# Fitting a minibinder to the central domain of TFIIS

How do you grip a protein surface where greasy side chains sit among charged and polar ones? A binder has to cover the hydrophobic parts without stranding polar groups away from water. Here a 68-residue helical minibinder faces that problem on the central domain of transcription elongation factor S-II (TFIIS) from Saccharomyces cerevisiae. Every structure and binding outcome below is computed, and none is measured.

The target: LRDQVLKALYDVLAKESEHPPQSILHTAKAIESEMNKVNNCDTNEAAYKARYRIIYSNVISKNNPDLKHKIANGDITPEFLATCDAKDLAPAPLKQKIEEIAKQNLYNAQGATIERS

The starting binder: SYRDEVESMISSAKQILMEARMKGDLPMINLLLQVAREILREAEASEEDMDEAKRELEEIMRIARDAL

Structure prediction before any mutation:
Amino acid sequence: LRDQVLKALYDVLAKESEHPPQSILHTAKAIESEMNKVNNCDTNEAAYKARYRIIYSNVISKNNPDLKHKIANGDITPEFLATCDAKDLAPAPLKQKIEEIAKQNLYNAQGATIERS
Amino acid sequence: SYRDEVESMISSAKQILMEARMKGDLPMINLLLQVAREILREAEASEEDMDEAKRELEEIMRIARDAL
Repeated sequence: LRDQVLKALYDVLAKESEHPPQSILHTAKAIESEMNKVNNCDTNEAAYKARYRIIYSNVISKNNPDLKHKIANGDITPEFLATCDAKDLAPAPLKQKIEEIAKQNLYNAQGATIERS
Repeated sequence: SYRDEVESMISSAKQILMEARMKGDLPMINLLLQVAREILREAEASEEDMDEAKRELEEIMRIARDAL
């Protein structure tokens, strides 16, 4: 499974990349290594696969076109990809809605508490 | 396009919801319920044919409610 994931990560990162193949391979290996550190493929295969799906689906997304370049440039690290929440890779409109509603919920709870006291 | 943006948000929201359910992250599940409701309201106001997106958003909401 790990070899298949590594190949898939390499292929998607290498497609139309300006970076040398060795640099892309290094990055793909680093991502896969961090993935297995967090969710060991042998003992936690489901979580390992779930992490793979999150990374792969967001890297190929046409609504997040710069993600692949940021990964290759080092702006987004392998450690971050292995550990981030799915919301961290979400399209900007969704991130914005999540953040705005979370802030409103906190504000409303604080306002409700003050009004009651 | 608006349809493509909504579909991308739905795909990502499903990933976040699945992750939150696995972790037992009830605050995030509740937050996603509210976000899905807001997106659904916007889709209902749209002049575009958004029937599939609306159905997927209602599914997200049902899954979130059941997990809470």

Each design adds mutations to the baseline, the best binder so far, and is compared with it.

## Around the target's P91 loop and K97

If we swap in S12G/E38W, does the binder hold on any differently? Yes, its predicted hold weakens. On binder helix 1, S12 rests against the target's A90 and P91, whereas glycine only grazes L94. On helix 2, W38 lies against target K97, which glutamate hardly reached. Lost packing and glycine's flexibility may outweigh that gain.

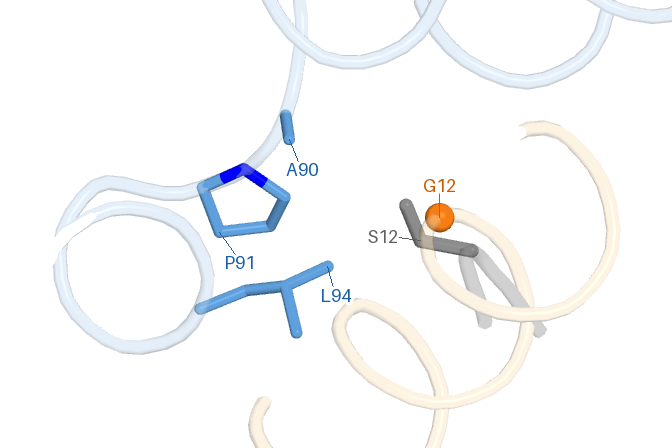
S12G beside target A90, P91 and L94, with the old side chain gray, the new one orange and target residues blue. The close-ups each come from a single predicted structure, whose polar contacts are dashed; the text counts only contacts that most of the models share.

Is M9Y/E42Y a gain in affinity? No, predicted affinity falls sharply. Binder M9 covers target P93, L94 and K97, while tyrosine meets P91 and L94. On helix 2, Y42 gives up glutamate's salt bridge to target K97 and finds no steady partner. Either mutation could be responsible.

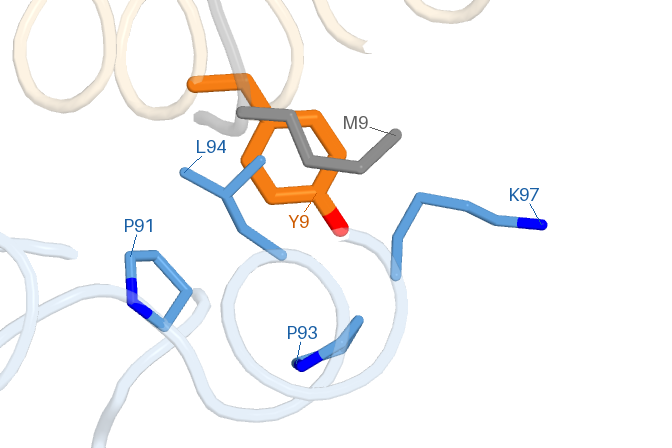
M9Y near target P91, P93, L94 and K97.

Does S12H/Q15L/L31I strengthen binding? Yes, slightly, in the prediction, and it becomes the baseline. Binder H12 keeps the packing on target A90 and P91 and adds a hydrogen bond to N58. Nearby, L15 trades glutamine's hydrogen bonds to target S57 and N58 for packing against R53, I54 and S57. On helix 2, I31 reaches target I98 as well as I101 and A102. The credit may be shared.

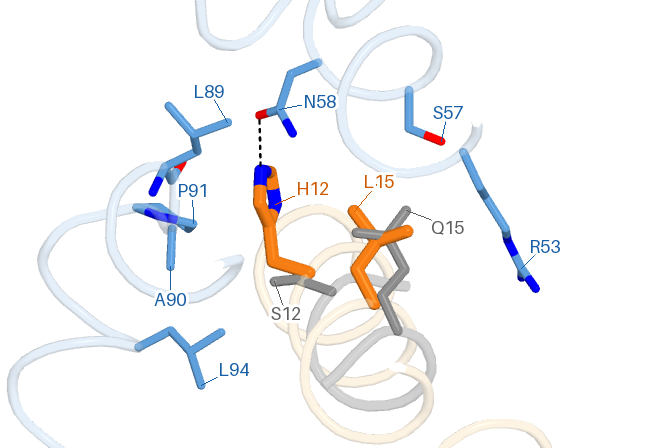
S12H and Q15L among target R53, S57, N58, A90 and P91.

Is M9F/D51E better, worse or a tie? Better, by prediction, so both mutations carry forward. Binder F9 sits on target P93 and L94, though it lacks methionine's contact with K97. Position 51, on helix 3, has no steady target contact before or after, so a flat ring on that hydrophobic patch is the likelier explanation.

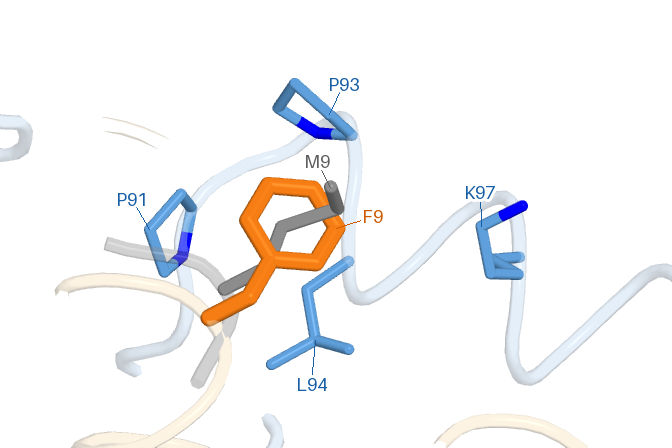
M9F beside target P91, P93, L94 and K97.

## Along the face of helix 1

Does A13F/L15Y/L32V make the binder stick better? No, it is predicted to bind far worse. F13 settles against target L94, which alanine only brushed. Y15 keeps target R53 and S57 but loses I54, and V32 on helix 2 drops a faint contact with I98. Binder M18 also leaves target R53 and I54, suggesting that the added bulk shifts helix 1.

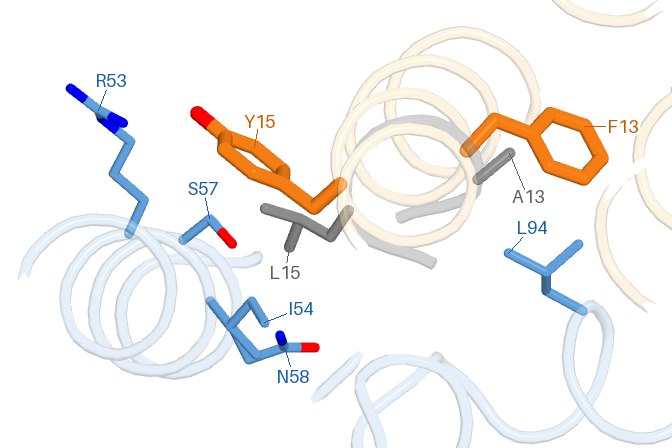
L15Y and A13F with target R53, I54, S57 and L94.

Can S8H/F9M out-bind the baseline? No, its computed binding falls far short. H8 moves serine's hydrogen bond from target N63 to S61 and adds packing on P91, while M9 regains target K97. Meanwhile, binder H12 loses its hydrogen bond to target N58. Removing the ring at 9 and disturbing these polar contacts may both matter.

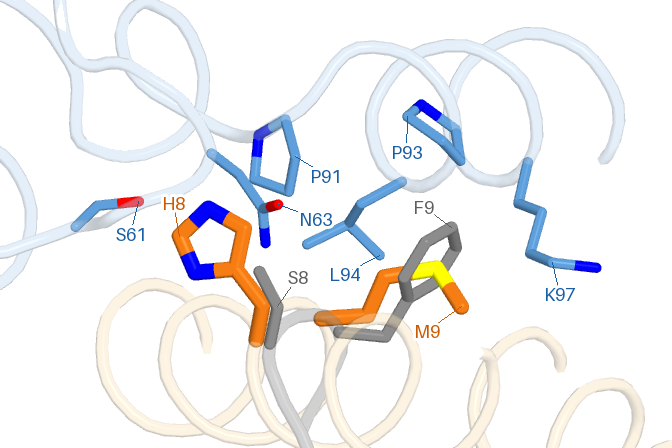
F9M and S8H near target S61, N63, P93 and L94.

With F9I/H12M/Q34N swapped in, does the grip change? Yes, the modelled grip loosens. I9 still touches target P93 and L94. M12 keeps target A90 and P91 and adds L94, but loses the hydrogen bond to N58. On helix 2, the shorter N34 keeps target I101 without glutamine's bond to N105. Packing alone seems a poor replacement for those bonds.

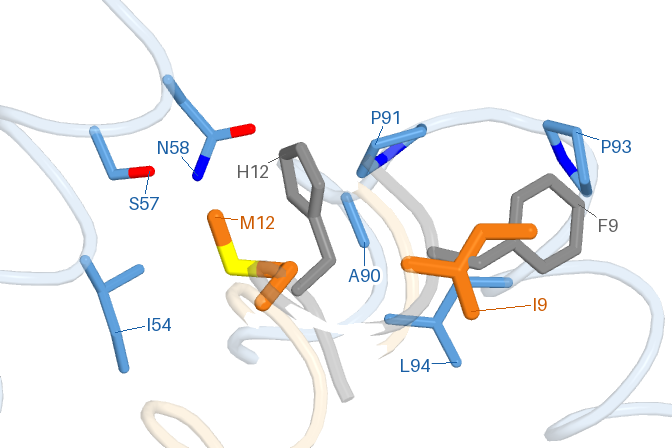
H12M and F9I with target N58, A90, P91, P93 and L94.

Does S8Y/I16Q/M18W bring a gain in affinity? No, expected affinity drops steeply. In the baseline, S8 hydrogen-bonds to target N63, I16 rests on A86 and K87, and M18 covers A50, R53 and I54. The mutant cannot be placed reliably, so its contacts explain nothing. Crowding by large rings, or a polar amide at a packing position, are plausible causes.

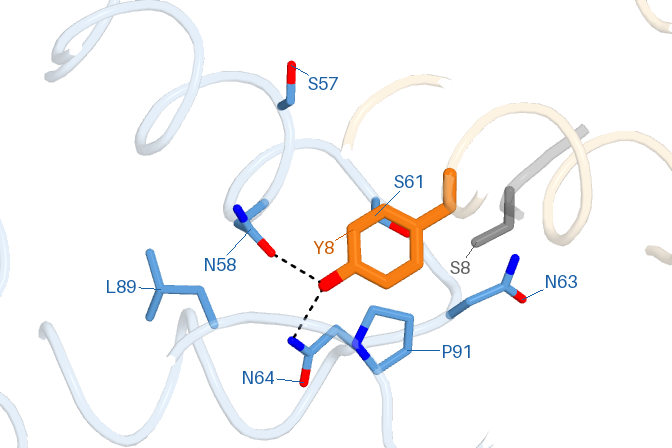
S8Y with target S57, N58, S61, N63 and P91.

Does H12Y/L26Y/V35D strengthen binding? No, predicted binding gets much weaker, and again the binder's placement is uncertain. The mutations remove H12, the partner of target N58, and put a charge where V35 lay against target K97 and I101. Burying aspartate is generally costly, which makes it one suspect. Binder L26 had no lasting target contact to lose.

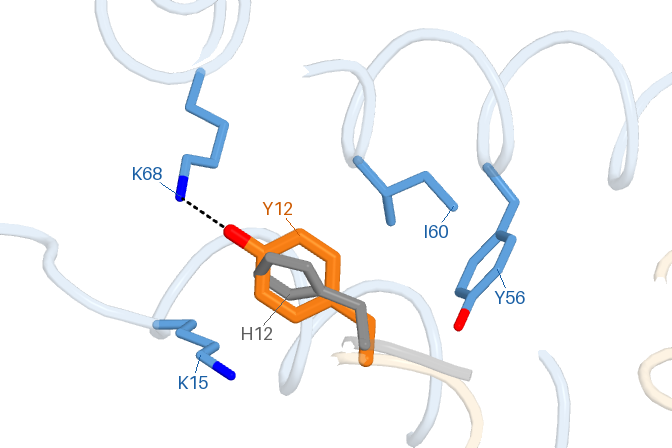
H12Y with the old binder laid onto the new pose, near target K15, Y56, I60 and K68.

Is S8N/H12Q better, worse or a tie? Worse, as computed. Q12 preserves the hydrogen bond to target N58 and the packing on A90 and P91, and adds L94. N8 touches target N63 and P91 but loses serine's hydrogen bond, although the backbone of binder D4 picks one up with N63. Keeping the N58 bond is apparently not enough.

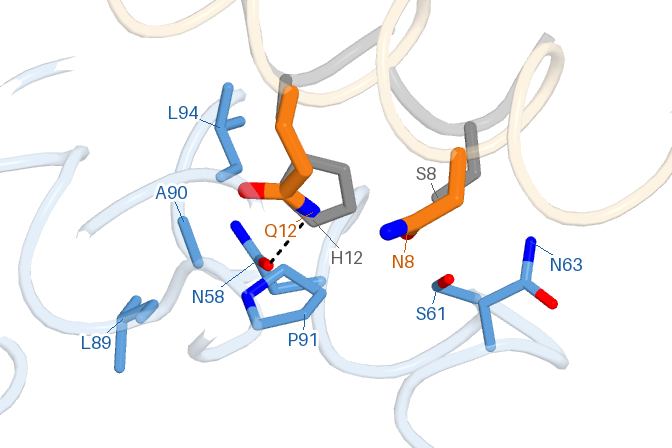
H12Q and S8N beside target N58, N63, A90 and P91.

Does I10V/A13M/E19D make the binder bind better? Yes, predicted binding goes up, and this becomes the baseline. M13 nestles against target L94, which alanine scarcely reached. The shorter D19 keeps its hydrogen bond to the backbone of target A86 and adds packing on I54, though it remains near the like-charged D85. Position 10 has no steady target contact either way, so the gain probably comes from 13, 19 or both.

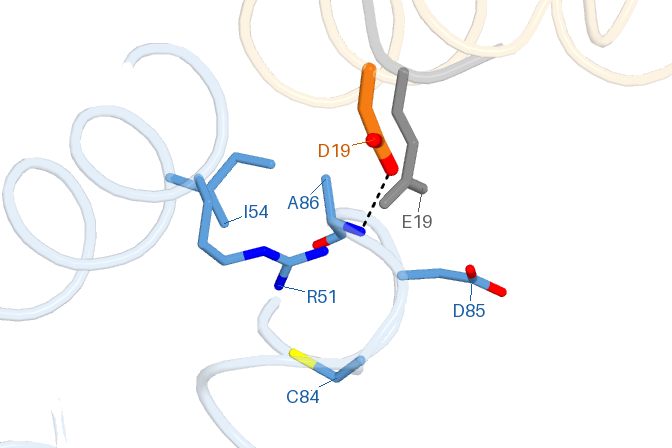
E19D among target R51, I54, D85 and A86.

## Helix 2 and its neighbors

If we swap in F9Y/E38V, does the hold change? Not really: it is predicted to be about the same, and the baseline stays. Y9 covers target P93, L94 and K97, just as F9 now does. V38 gives up a salt bridge to target K97 and only skims I101. Tyrosine's acceptance here casts suspicion on E42Y in the earlier M9Y/E42Y design, although the surrounding sequence differs.

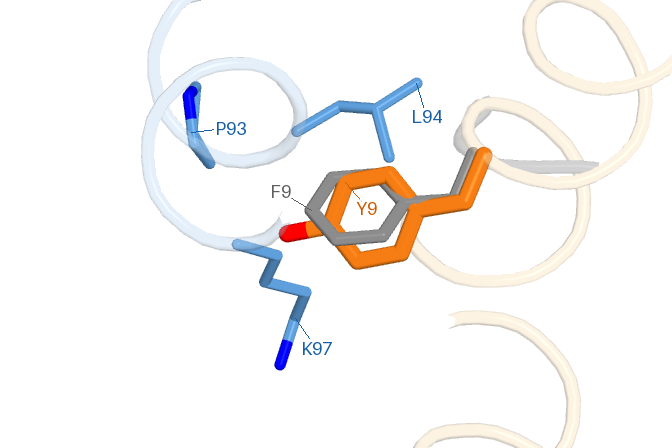
F9Y against target P93, L94 and K97.

Is L33K/A53P/K54I a gain in affinity? No, computed affinity is essentially unchanged, so these mutations are dropped. Unlike leucine, K33 reaches the target, hydrogen-bonding to S117 but approaching the positive R116. Binder positions 53 and 54, on helix 3, stay out of the interface. New hydrogen bonds to target E115 appear while binder E38 loses its salt bridge, so gains and losses may cancel.

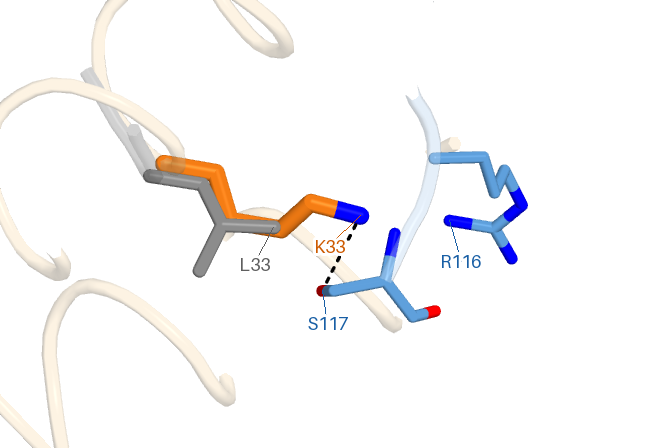
L33K beside target R116 and S117.

Does M18Q/I31L/E42W strengthen binding? No, modelled binding weakens. Q18 hydrogen-bonds to target R53 but gives up methionine's packing on A50 and I54. L31 meets target I98, I101 and A102, as isoleucine does. W42 forfeits the salt bridge to target K97 and gains no stable contact, making 18 and 42 the likelier culprits.

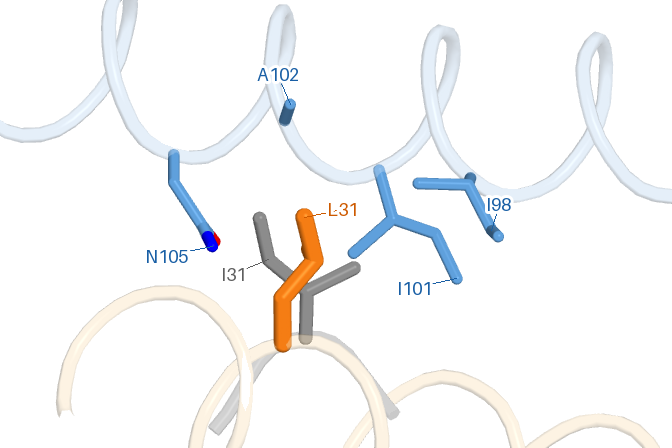
I31L with target I98, I101, A102 and N105.

Can F9I/D19V/N30S out-bind the baseline? No, it is predicted to fall far short. I9 retains target L94 but loses P93 and K97. Valine's side chain at 19 cannot hydrogen-bond to target A86, and only grazes it and I54. S30 loses a marginal contact with target N105. The losses at 9 and 19 may loosen helix 1 at separate points.

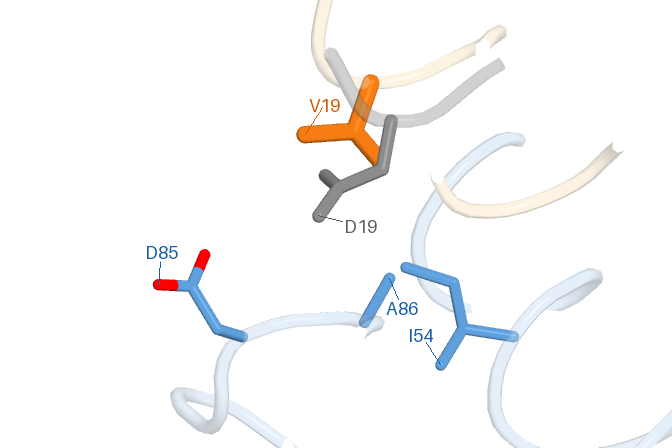
D19V near target I54, D85 and A86.

## The whole interface

The best design combines M9F/I10V/S12H/A13M/Q15L/E19D/L31I/D51E. It is predicted to bind far better than the start, with a confidently modelled interface.

Its sequence: SYRDEVESFVSHMKLILMDARMKGDLPMINILLQVAREILREAEASEEDMEEAKRELEEIMRIARDAL

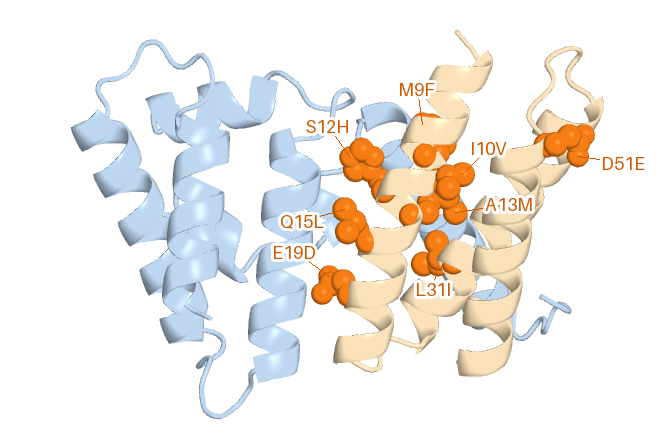
The final complex, with the target pale blue, the binder pale orange and side chains that differ from the start as orange spheres.

On binder helix 1, the predictions favor an aromatic ring at 9 over target P93 and L94, and methionine at 13 against L94. They also favor nonaromatic hydrophobic residues at 15, 16, 18 and 22, covering the target around A50, I54 and A86. Hydrogen bonds run alongside: from binder S8 to target N63, H12 to N58, and D19 to the A86 backbone. Binder K23 adds a salt bridge to target D85.

On helix 2, they favor branched hydrophobic residues at 31 and 35 against target I98 and I101, glutamine at 34 for N105, and glutamate at 42 for K97. The salt bridge from binder E38 looks more dispensable.

The predictions lean against enlarging binder S8, replacing H12, putting isoleucine at 9, making 16, 18 or 35 polar, and placing aromatics at 15 or 42. Because every mutation arrives with others, each of these preferences remains an inference.